Side-chain changes in a nanobody against a Bacteroidales histidine phosphatase family protein

The target is a histidine phosphatase family protein from Bacteroidales, possibly a single domain of it.

Target sequence: MTLYIVRHGQTKENVIRMLQGHMPGNLTELGKDQVRKTAEDLAKRNIRFKCIVSSDLKRAMDSAKIIADRLNLPVVPMTMLRERDWGTYTGTPLSEARDKFYKNGKWDFPLTEHPAETEDQILQRAKMAIAKLSELYPDDNIIVVTHGQFARNMFAANANCSYKEIESFANAEVRLLQK

Starting nanobody sequence: QVQLVESGGGLVQAGGSLRLSCAASGLTSDNYVVAWFRRAPGKEREFVAAIVLSSGETYYADSVKGRFTISRDHAKNTVSLQMNSLRPEDTAVYYCAAVPYSENLTDNLDNEFKYWGQGTRVTVSA

The two are predicted to dock like this:
């Protein structure tokens, strides 16, 4: 199994530095152009892709559809590929959330009715996602459309290291993950 | 050095209008996002509006959409926030902020709004 991990294109929420989490999100026109360029680059690799598996959040599905239209591939939504859930703090400006809740190199959110996903929880979800994809597509090349923090955690899970050792993803960036 | 200075705050009655200005010195190019944020008493700071200086593209919080307009005056090197149909819940300290704009935005915590003004108070009376 070979995974081509893609972060969705730029959203307006990225531009204003907002914690998106499970928000749908809206691609900017630049975000759509970034994904079109990524789709063209993927088409030029001369690889037989089985399908696109995407986070079901709007910003990821919209990115996946652009790739699917260029490559003539089906899109399979998978909720397990969603971004880190910020819980009650979804939609908070990043600077505000960092100043209040980012301490000693990690997020320390208060417990609420809708708690934020912990670093251990997102890492375990990334391990489960890789295992599920391996079960469904053991001998295939798969395009995976997901989000910045989740993509880092997929690479951290595969390398058995901290996500902080994995470089951040640019919008529409593609990285190869081989199991 | 980038410096942001807000002006135009004050007391206004509900239904009234107010125009905030952000004087942005030290921006040596159009490769910035300039935004307005606000903090109401006892609440967290929230996004209000933003403009990408290079493209003129604008963004608004749902709570202000249709009432507030962000704009840039190239000649005066200012970013303004026109606030119409003001409500008591618009009462807050309003902050101008700036961050370098990049086409390749990462999710790194270091890629957040770097430059902040001191704020200007807006009070909307019933």
């Amino acid at each position: 199994m070979t995974l081509y991990i893609v972060r969705h294109g730029q959203t307006k929420e990225n531009v204003i530095r907002m914690l998106q989490g499970h928000m749908p999100g809206n691609l900017t026109e630049l975000g759509k152009d970034q994904v079109r360029k990524t789709a063209e680059d993927l088409a030029k690799r001369n690889i037989r892709f089985k399908c696109i598996v995407s986070s079901d959040l709007k910003r990821a599905m919209d990115s996946a559809k652009i790739i699917a239209d260029r490559l003539n591939l089906p899109v399979v939504p998978m909720t397990m590929l969603r971004e880190r859930d910020w819980g009650t703090y979804t939609g908070t400006p990043l600077s505000e959330a960092r100043d209040k809740f980012y301490k000693n190199g990690k997020w320390d959110f208060p417990l609420t009715e809708h708690p934020a996903e912990t670093e251990d929880q997102i890492l375990q979800r990334a391990k489960m996602a890789i295992a599920k994809l391996s079960e469904l597509y053991p001998d295939d090349n798969i395009i995976v459309v997901t989000h910045g923090q989740f993509a880092r955690n997929m690479f951290a899970a595969n390398a058995n290291c901290s996500y902080k050792e994995i470089e951040s993803f640019a919008n529409a960036e593609v990285r190869l993950l081989q199991k | 050095q980038v410096q942001l200075v807000e002006s135009g705050g004050g007391l206004v009655q509900a239904g009234g209008s107010l125009r905030l200005s952000c004087a942005a010195s030290g921006l040596t190019s159009d490769n910035y996002v300039v935004a307005w944020f606000r903090r109401a008493p006892g609440k967290e700071r929230e996004f209000v509006a933003a403009i990408v200086l290079s493209s003129g593209e604008t963004y608004y919080a749902d709570s202000v959409k249709g009432r507030f307009t962000i704009s840039r005056d190239h000649a005066k090197n200012t970013v303004s926030l026109q606030m119409n149909s003001l409500r008591p819940e618009d009462t807050a300290v309003y902050y101008c902020a700036a961050v370098p704009y990049s086409e390749n935005l990462t999710d790194n915590l270091d890629n957040e709004f770097k430059y902040w003004g001191q704020g200007t108070r807006v009070t909307v009376s019933a």

The site draws on three stretches of the target: an N-terminal region including R7, Q10, V15, I16 and R17, a middle segment around P93 to W107, and a C-terminal region including G148, Q149 and S168 to N171. Numbering is sequential along each chain, with no antibody scheme. None of these binders has been made or assayed; structures and outcomes alike are computed. Each variant is compared with the reference, the best design so far.

Carrying Y59Q and E112L, the binder is predicted to attach far less firmly. In the reference, Y59 in CDR2 rests against target K12, V15 and T28, while E112 in CDR3 forms a salt bridge with target R98 and a hydrogen bond to the S95 backbone. The variant has no reliable pose. Losing the ring, the charge or both could be responsible.

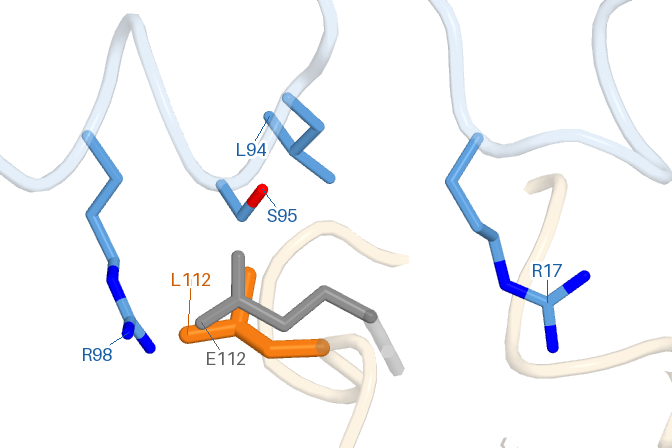
E112L laid onto the reference pose near target R17, L94, S95 and R98, with the old side chain gray, the new one orange and target residues blue. In every panel, a dashed line is a polar contact in that particular model; the text follows the consensus of the predictions, so the two can differ.

A50F with L105E is worth a look, because it impairs predicted binding. A50 in CDR2 only grazes target I16, whereas L105 in CDR3 nestles among target Q10, N14, V15 and R17. The variant cannot be placed with confidence. A carboxylate may be costly to bury where leucine sits, and phenylalanine may be too large for position 50.

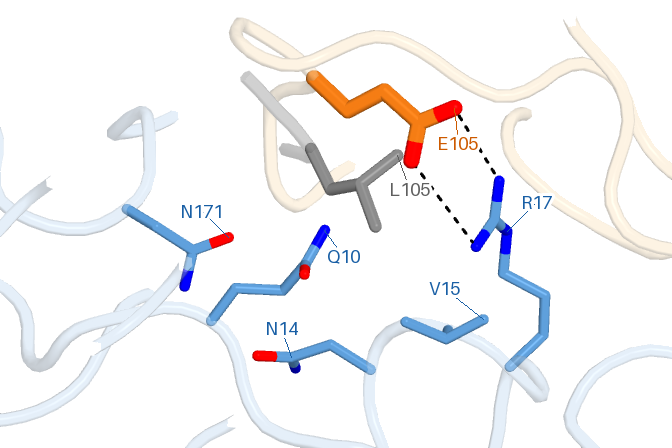
L105E among target Q10, N14, V15, R17 and N171.

Modeling suggests that V33T with N104S loosens binding. In the reference, V33 in CDR1 touches target V15, and N104 in CDR3 touches target A170. Threonine makes a nonpolar contact more polar and serine shortens the reach, but without a dependable pose either explanation is tentative.

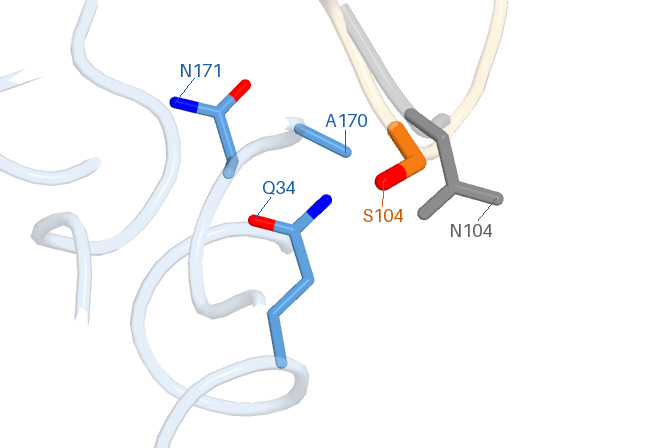
N104S near target Q34, A170 and N171.

The D107T variant is expected to associate less readily than the reference. D107 in CDR3 lies against target G148 and hydrogen bonds to S168 and the Q149 backbone. Threonine removes a negative charge near target E83, yet yields no convincing pose, so the aspartate's polar contacts probably outweigh that repulsion.

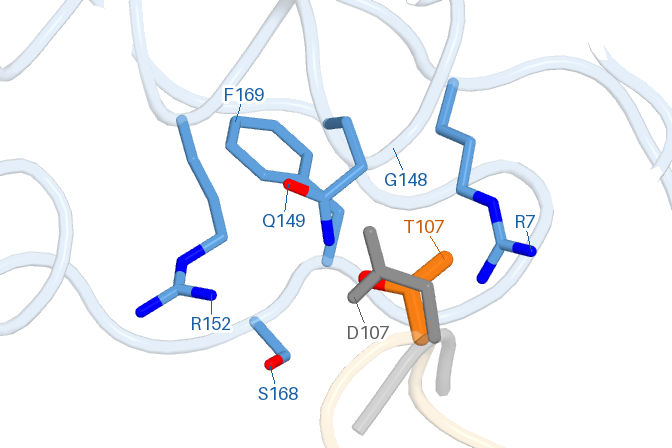
D107T near target R7, G148, Q149, R152, S168 and F169.

With Y59T and V99T, the binder is predicted to hold the target much less firmly. The changes remove the ring that covers target K12, V15 and T28, and add a hydroxyl where V99 in CDR3 leans on target R17. No trustworthy pose emerges, and poorer packing at either position could contribute.

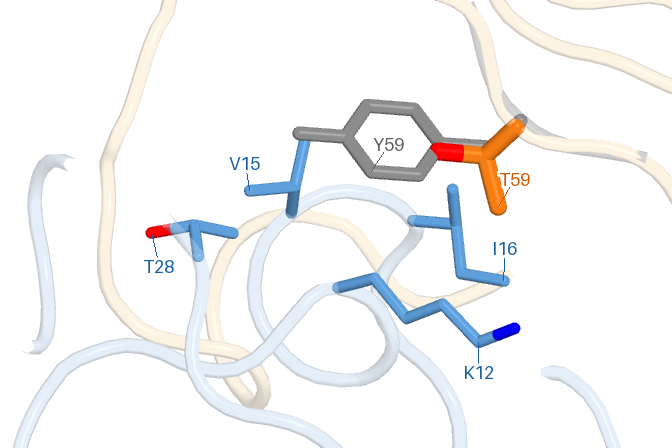
Y59T laid onto the reference pose near target K12, V15, I16 and T28.

Y101V with T106E deserves a note, because it greatly impairs computed binding. In the reference CDR3, Y101 brushes target Q10 and L30, and T106 meets target S168. The variant's placement is uncertain, and these modest contacts do not explain so large a loss.

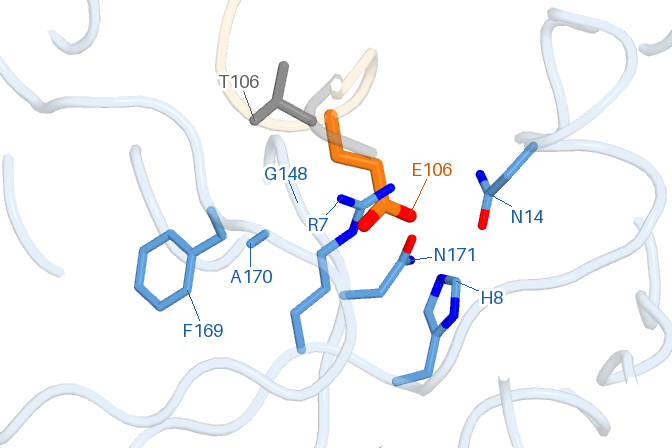
T106E laid onto the reference pose near target R7, H8, G148 and F169.

The modeled complex suggests that S102R with L105I tightens binding. Where serine only skims target Q10, R102 in CDR3 makes a backbone hydrogen bond to it, as does its neighbor E103. I105 keeps leucine's packing against target N14, V15 and R17 and its backbone bonds to R7 and N171, but gives up packing against Q10. The pair may seat the loop better, although binder Y59 loses target T28. This variant becomes the reference.

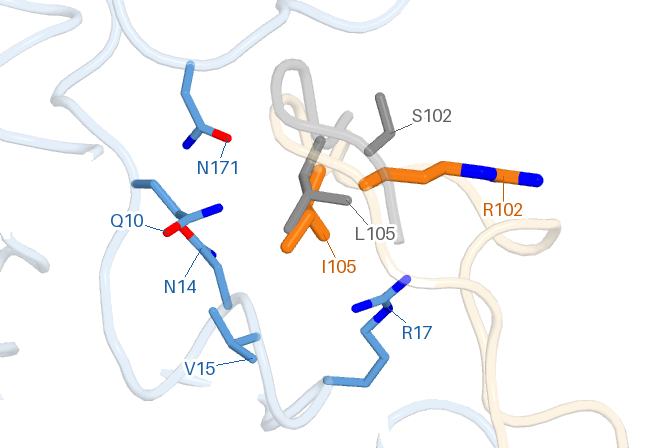
L105I and S102R with target Q10, N14, V15, R17 and N171.

The variant with N108D and F113D, both in CDR3, is predicted to associate more readily. Position 108 stays marginal, near target S168. F113 packs against target I16 and R17, whereas D113 finds no lasting partner here. Framework E44 gains contact with target T92, and framework R45 with target P93 and E96, while binder L109 and N111 lose contacts. Added negative charge may suit a site rich in arginine, though the local contacts do not explain the gain. Both changes are carried forward.

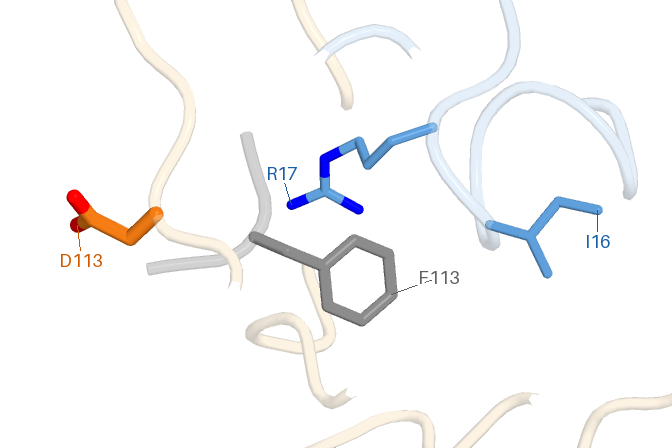
F113D beside target I16 and R17.

Carrying K114A, the binder is expected to attach more firmly. K114 in CDR3 hydrogen bonds to the target I16 backbone and rests on S95, which alanine hardly reaches. Binder F37, A50 and Y59 now all close onto target I16, although binder T106 and D110 lose contacts. Removing a long, positive side chain plausibly lets this hydrophobic patch settle. This variant is the new reference.

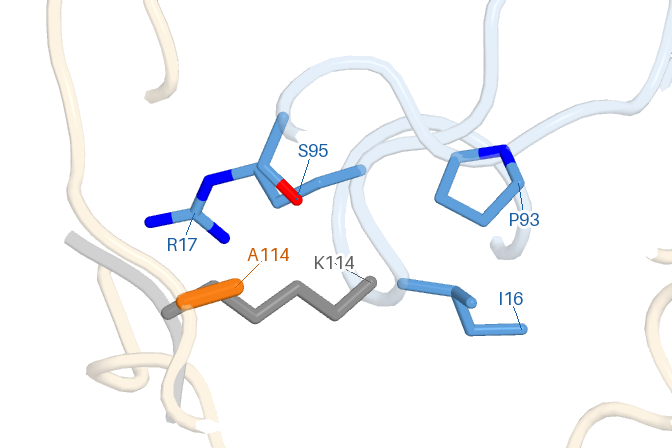
K114A near target I16, R17, P93 and S95.

V52L with T106V merits a look, because it weakens predicted binding. Position 52 in CDR2 loses its faint touch on target V15. V106 packs against target S168 more than threonine does, but binder R102 loses its bond to target Q10, and binder N104 leaves target A170 and N171. The new packing may come at the expense of the neighboring loop.

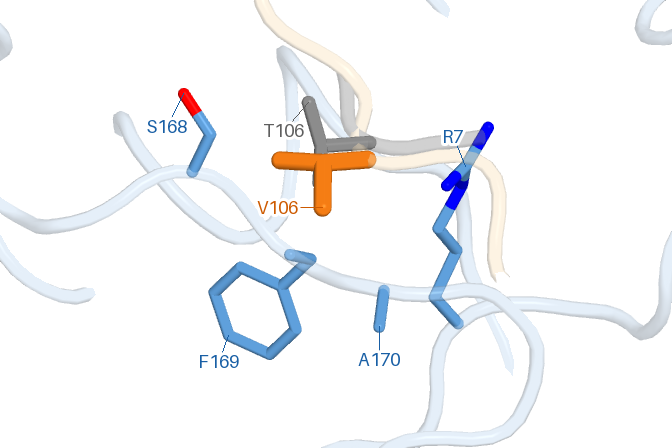
T106V near target R7, S168, F169 and A170.

The modeled complex indicates that Y59H with E112R loosens binding greatly. H59 retains target K12 but not the tyrosine's contacts with V15 and I16. In the current reference, E112 forms a salt bridge with target R17 and a backbone bond to R98; R112 holds neither. Charge repulsion and reduced hydrophobic cover are both plausible causes.

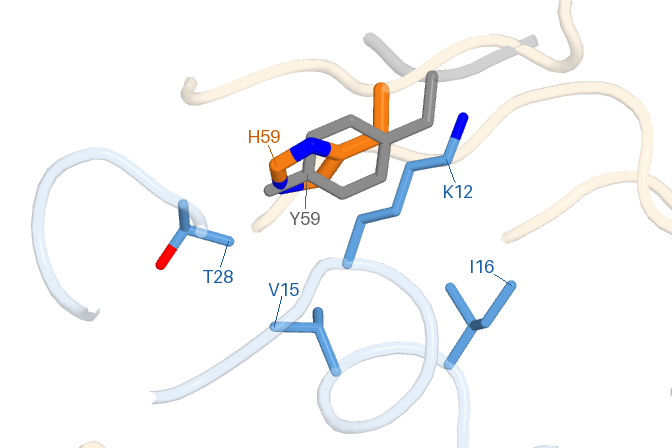
Y59H with target K12, V15, I16 and T28.

The variant with R102Q and A114D is computed to associate far less readily. Q102 lacks the backbone bond to target Q10. D114 gains a hydrogen bond to target S95, but binder A50 and Y59 lift off target I16. The new bond appears to be poor compensation, though this pair alone cannot assign the loss to either change.

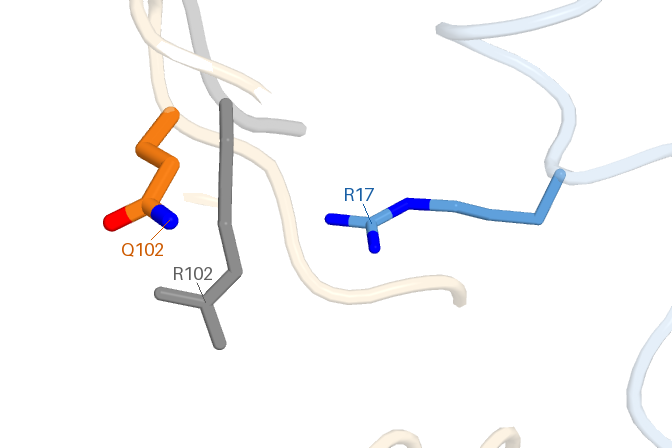
R102Q beside target R17.

Carrying I105D and D110N, the binder is predicted to attach much less firmly. D105 forms a salt bridge with target R17 but gives up isoleucine's packing and its backbone bonds to target R7 and N171. N110 in CDR3 keeps contact with target Y102 and adds a hydrogen bond to it. The contacts point toward position 105, without isolating it.

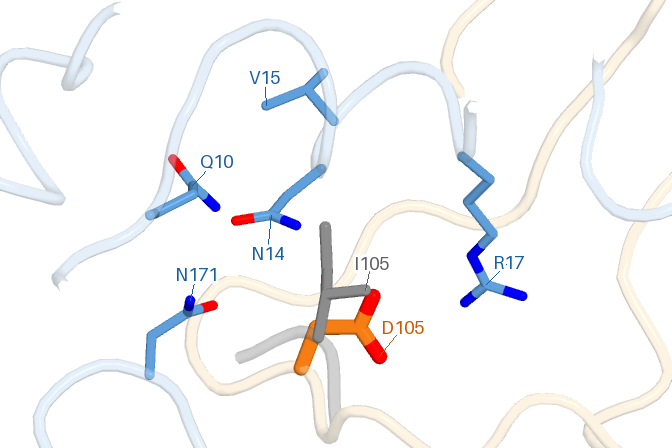
I105D among target Q10, N14, V15, R17 and N171.

N111Y is worth noting, because it impairs modeled binding. This CDR3 position trades a backbone hydrogen bond to target R98 for packing against L94, S95 and R98. Binder D107 gains polar contacts, but F37, A50 and Y59 all lose target I16. The bulky ring may shift the binder away from that patch.

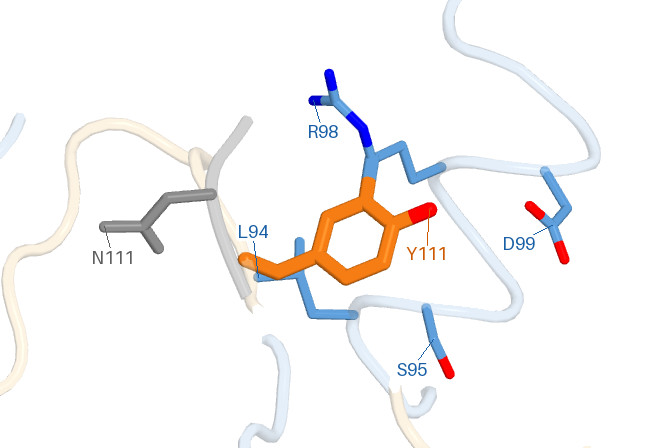
N111Y near target L94, S95, R98 and D99.

The modeled complex suggests that R102Q alone greatly loosens binding. Glutamine removes a like charge near target R17, yet the backbone bond to target Q10 disappears, and binder F37, A50 and Y59 part from target I16. The change is thus damaging even without A114D. Because the lost bond comes from the backbone, arginine probably acts indirectly, by supporting the loop's shape.

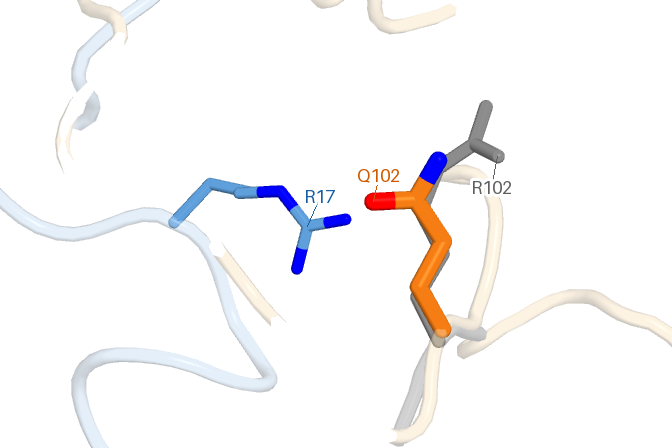
R102Q as a single change, beside target R17.

The variant with D110E and E112D is expected to associate about as readily as the reference. E110 stays against target Y102 and reaches Y163 with a hydrogen bond, while D112 preserves the salt bridge to target R17 and the backbone bond to R98. Binder N104 loses target A170 and N171. Length seems flexible when both charges are kept, and the reference stands.

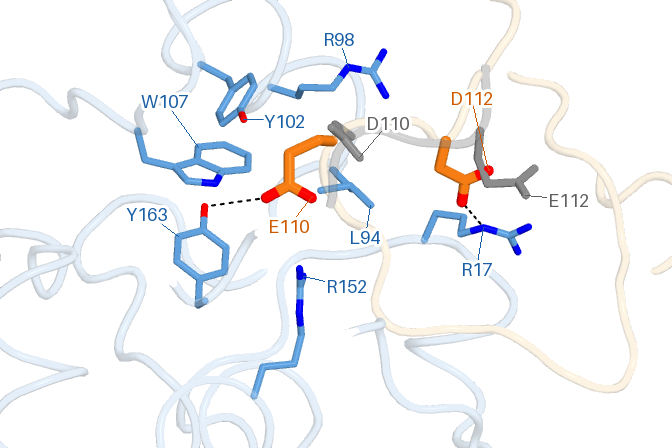
E112D and D110E with target R17, L94, R98, Y102 and Y163.

With N104L and D110W, the binder is predicted to attach far less firmly. L104 loses asparagine's contact with target A170 and cannot make its side-chain hydrogen bond to the N171 backbone. W110 keeps target Y102 and adds R98, but binder F37, A50 and Y59 lose target I16. Since the previous variant tolerates losing the N104 contacts, bulk or lost charge at 110 may matter, though leucine could have its own cost.

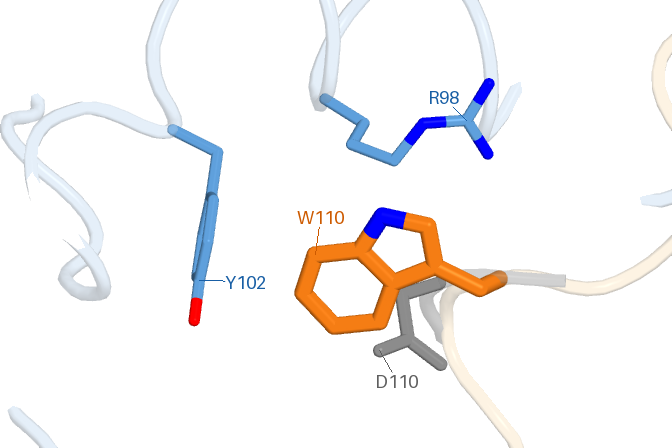
D110W beside target R98 and Y102.

The best design overall carries S102R, L105I, N108D, F113D and K114A. It is predicted to bind far better than the starting nanobody, with a confidently modeled interface.

Final sequence: QVQLVESGGGLVQAGGSLRLSCAASGLTSDNYVVAWFRRAPGKEREFVAAIVLSSGETYYADSVKGRFTISRDHAKNTVSLQMNSLRPEDTAVYYCAAVPYRENITDDLDNEDAYWGQGTRVTVSA

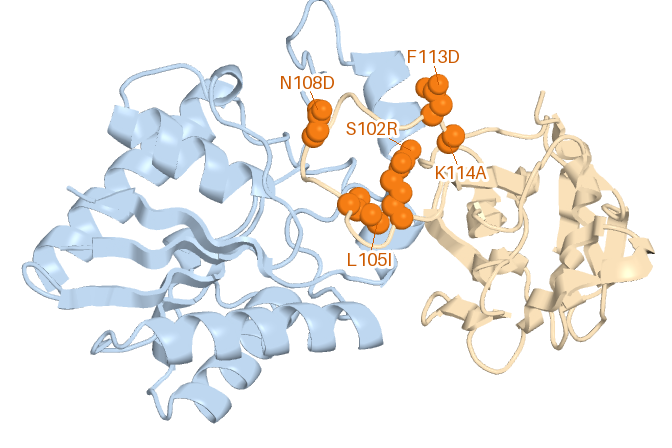
The whole final complex, with the target pale blue, the binder pale orange and side chains that differ from the start as orange spheres.

The predictions favor a binder whose CDR3 lays its backbone against target R7, Q10 and N171. That goes with arginine at binder position 102, an aliphatic residue such as isoleucine at 105, and aspartate at 107, which in the final complex bonds to target Q149, R152 and F169. They also favor hydrophobic cover over target V15 and I16 from binder F37, F47, A50 and Y59, helped by a small residue at 114. Acidic side chains suit the later part of CDR3, where binder E112 pairs with target R17 and, in the final model, binder D113 pairs with target R98. Framework R39 and R45, never varied, form salt bridges with target E96.

The predictions disfavor glutamine at binder position 102, threonine at 107 and tyrosine at 111. On the less certain evidence of paired changes, they also disfavor an acid at 105, replacing Y59, N104 or T106, tryptophan at 110, and losing the negative charge at 112. A new local contact tends to be a poor trade in these models when the binder also loses its hold on target I16.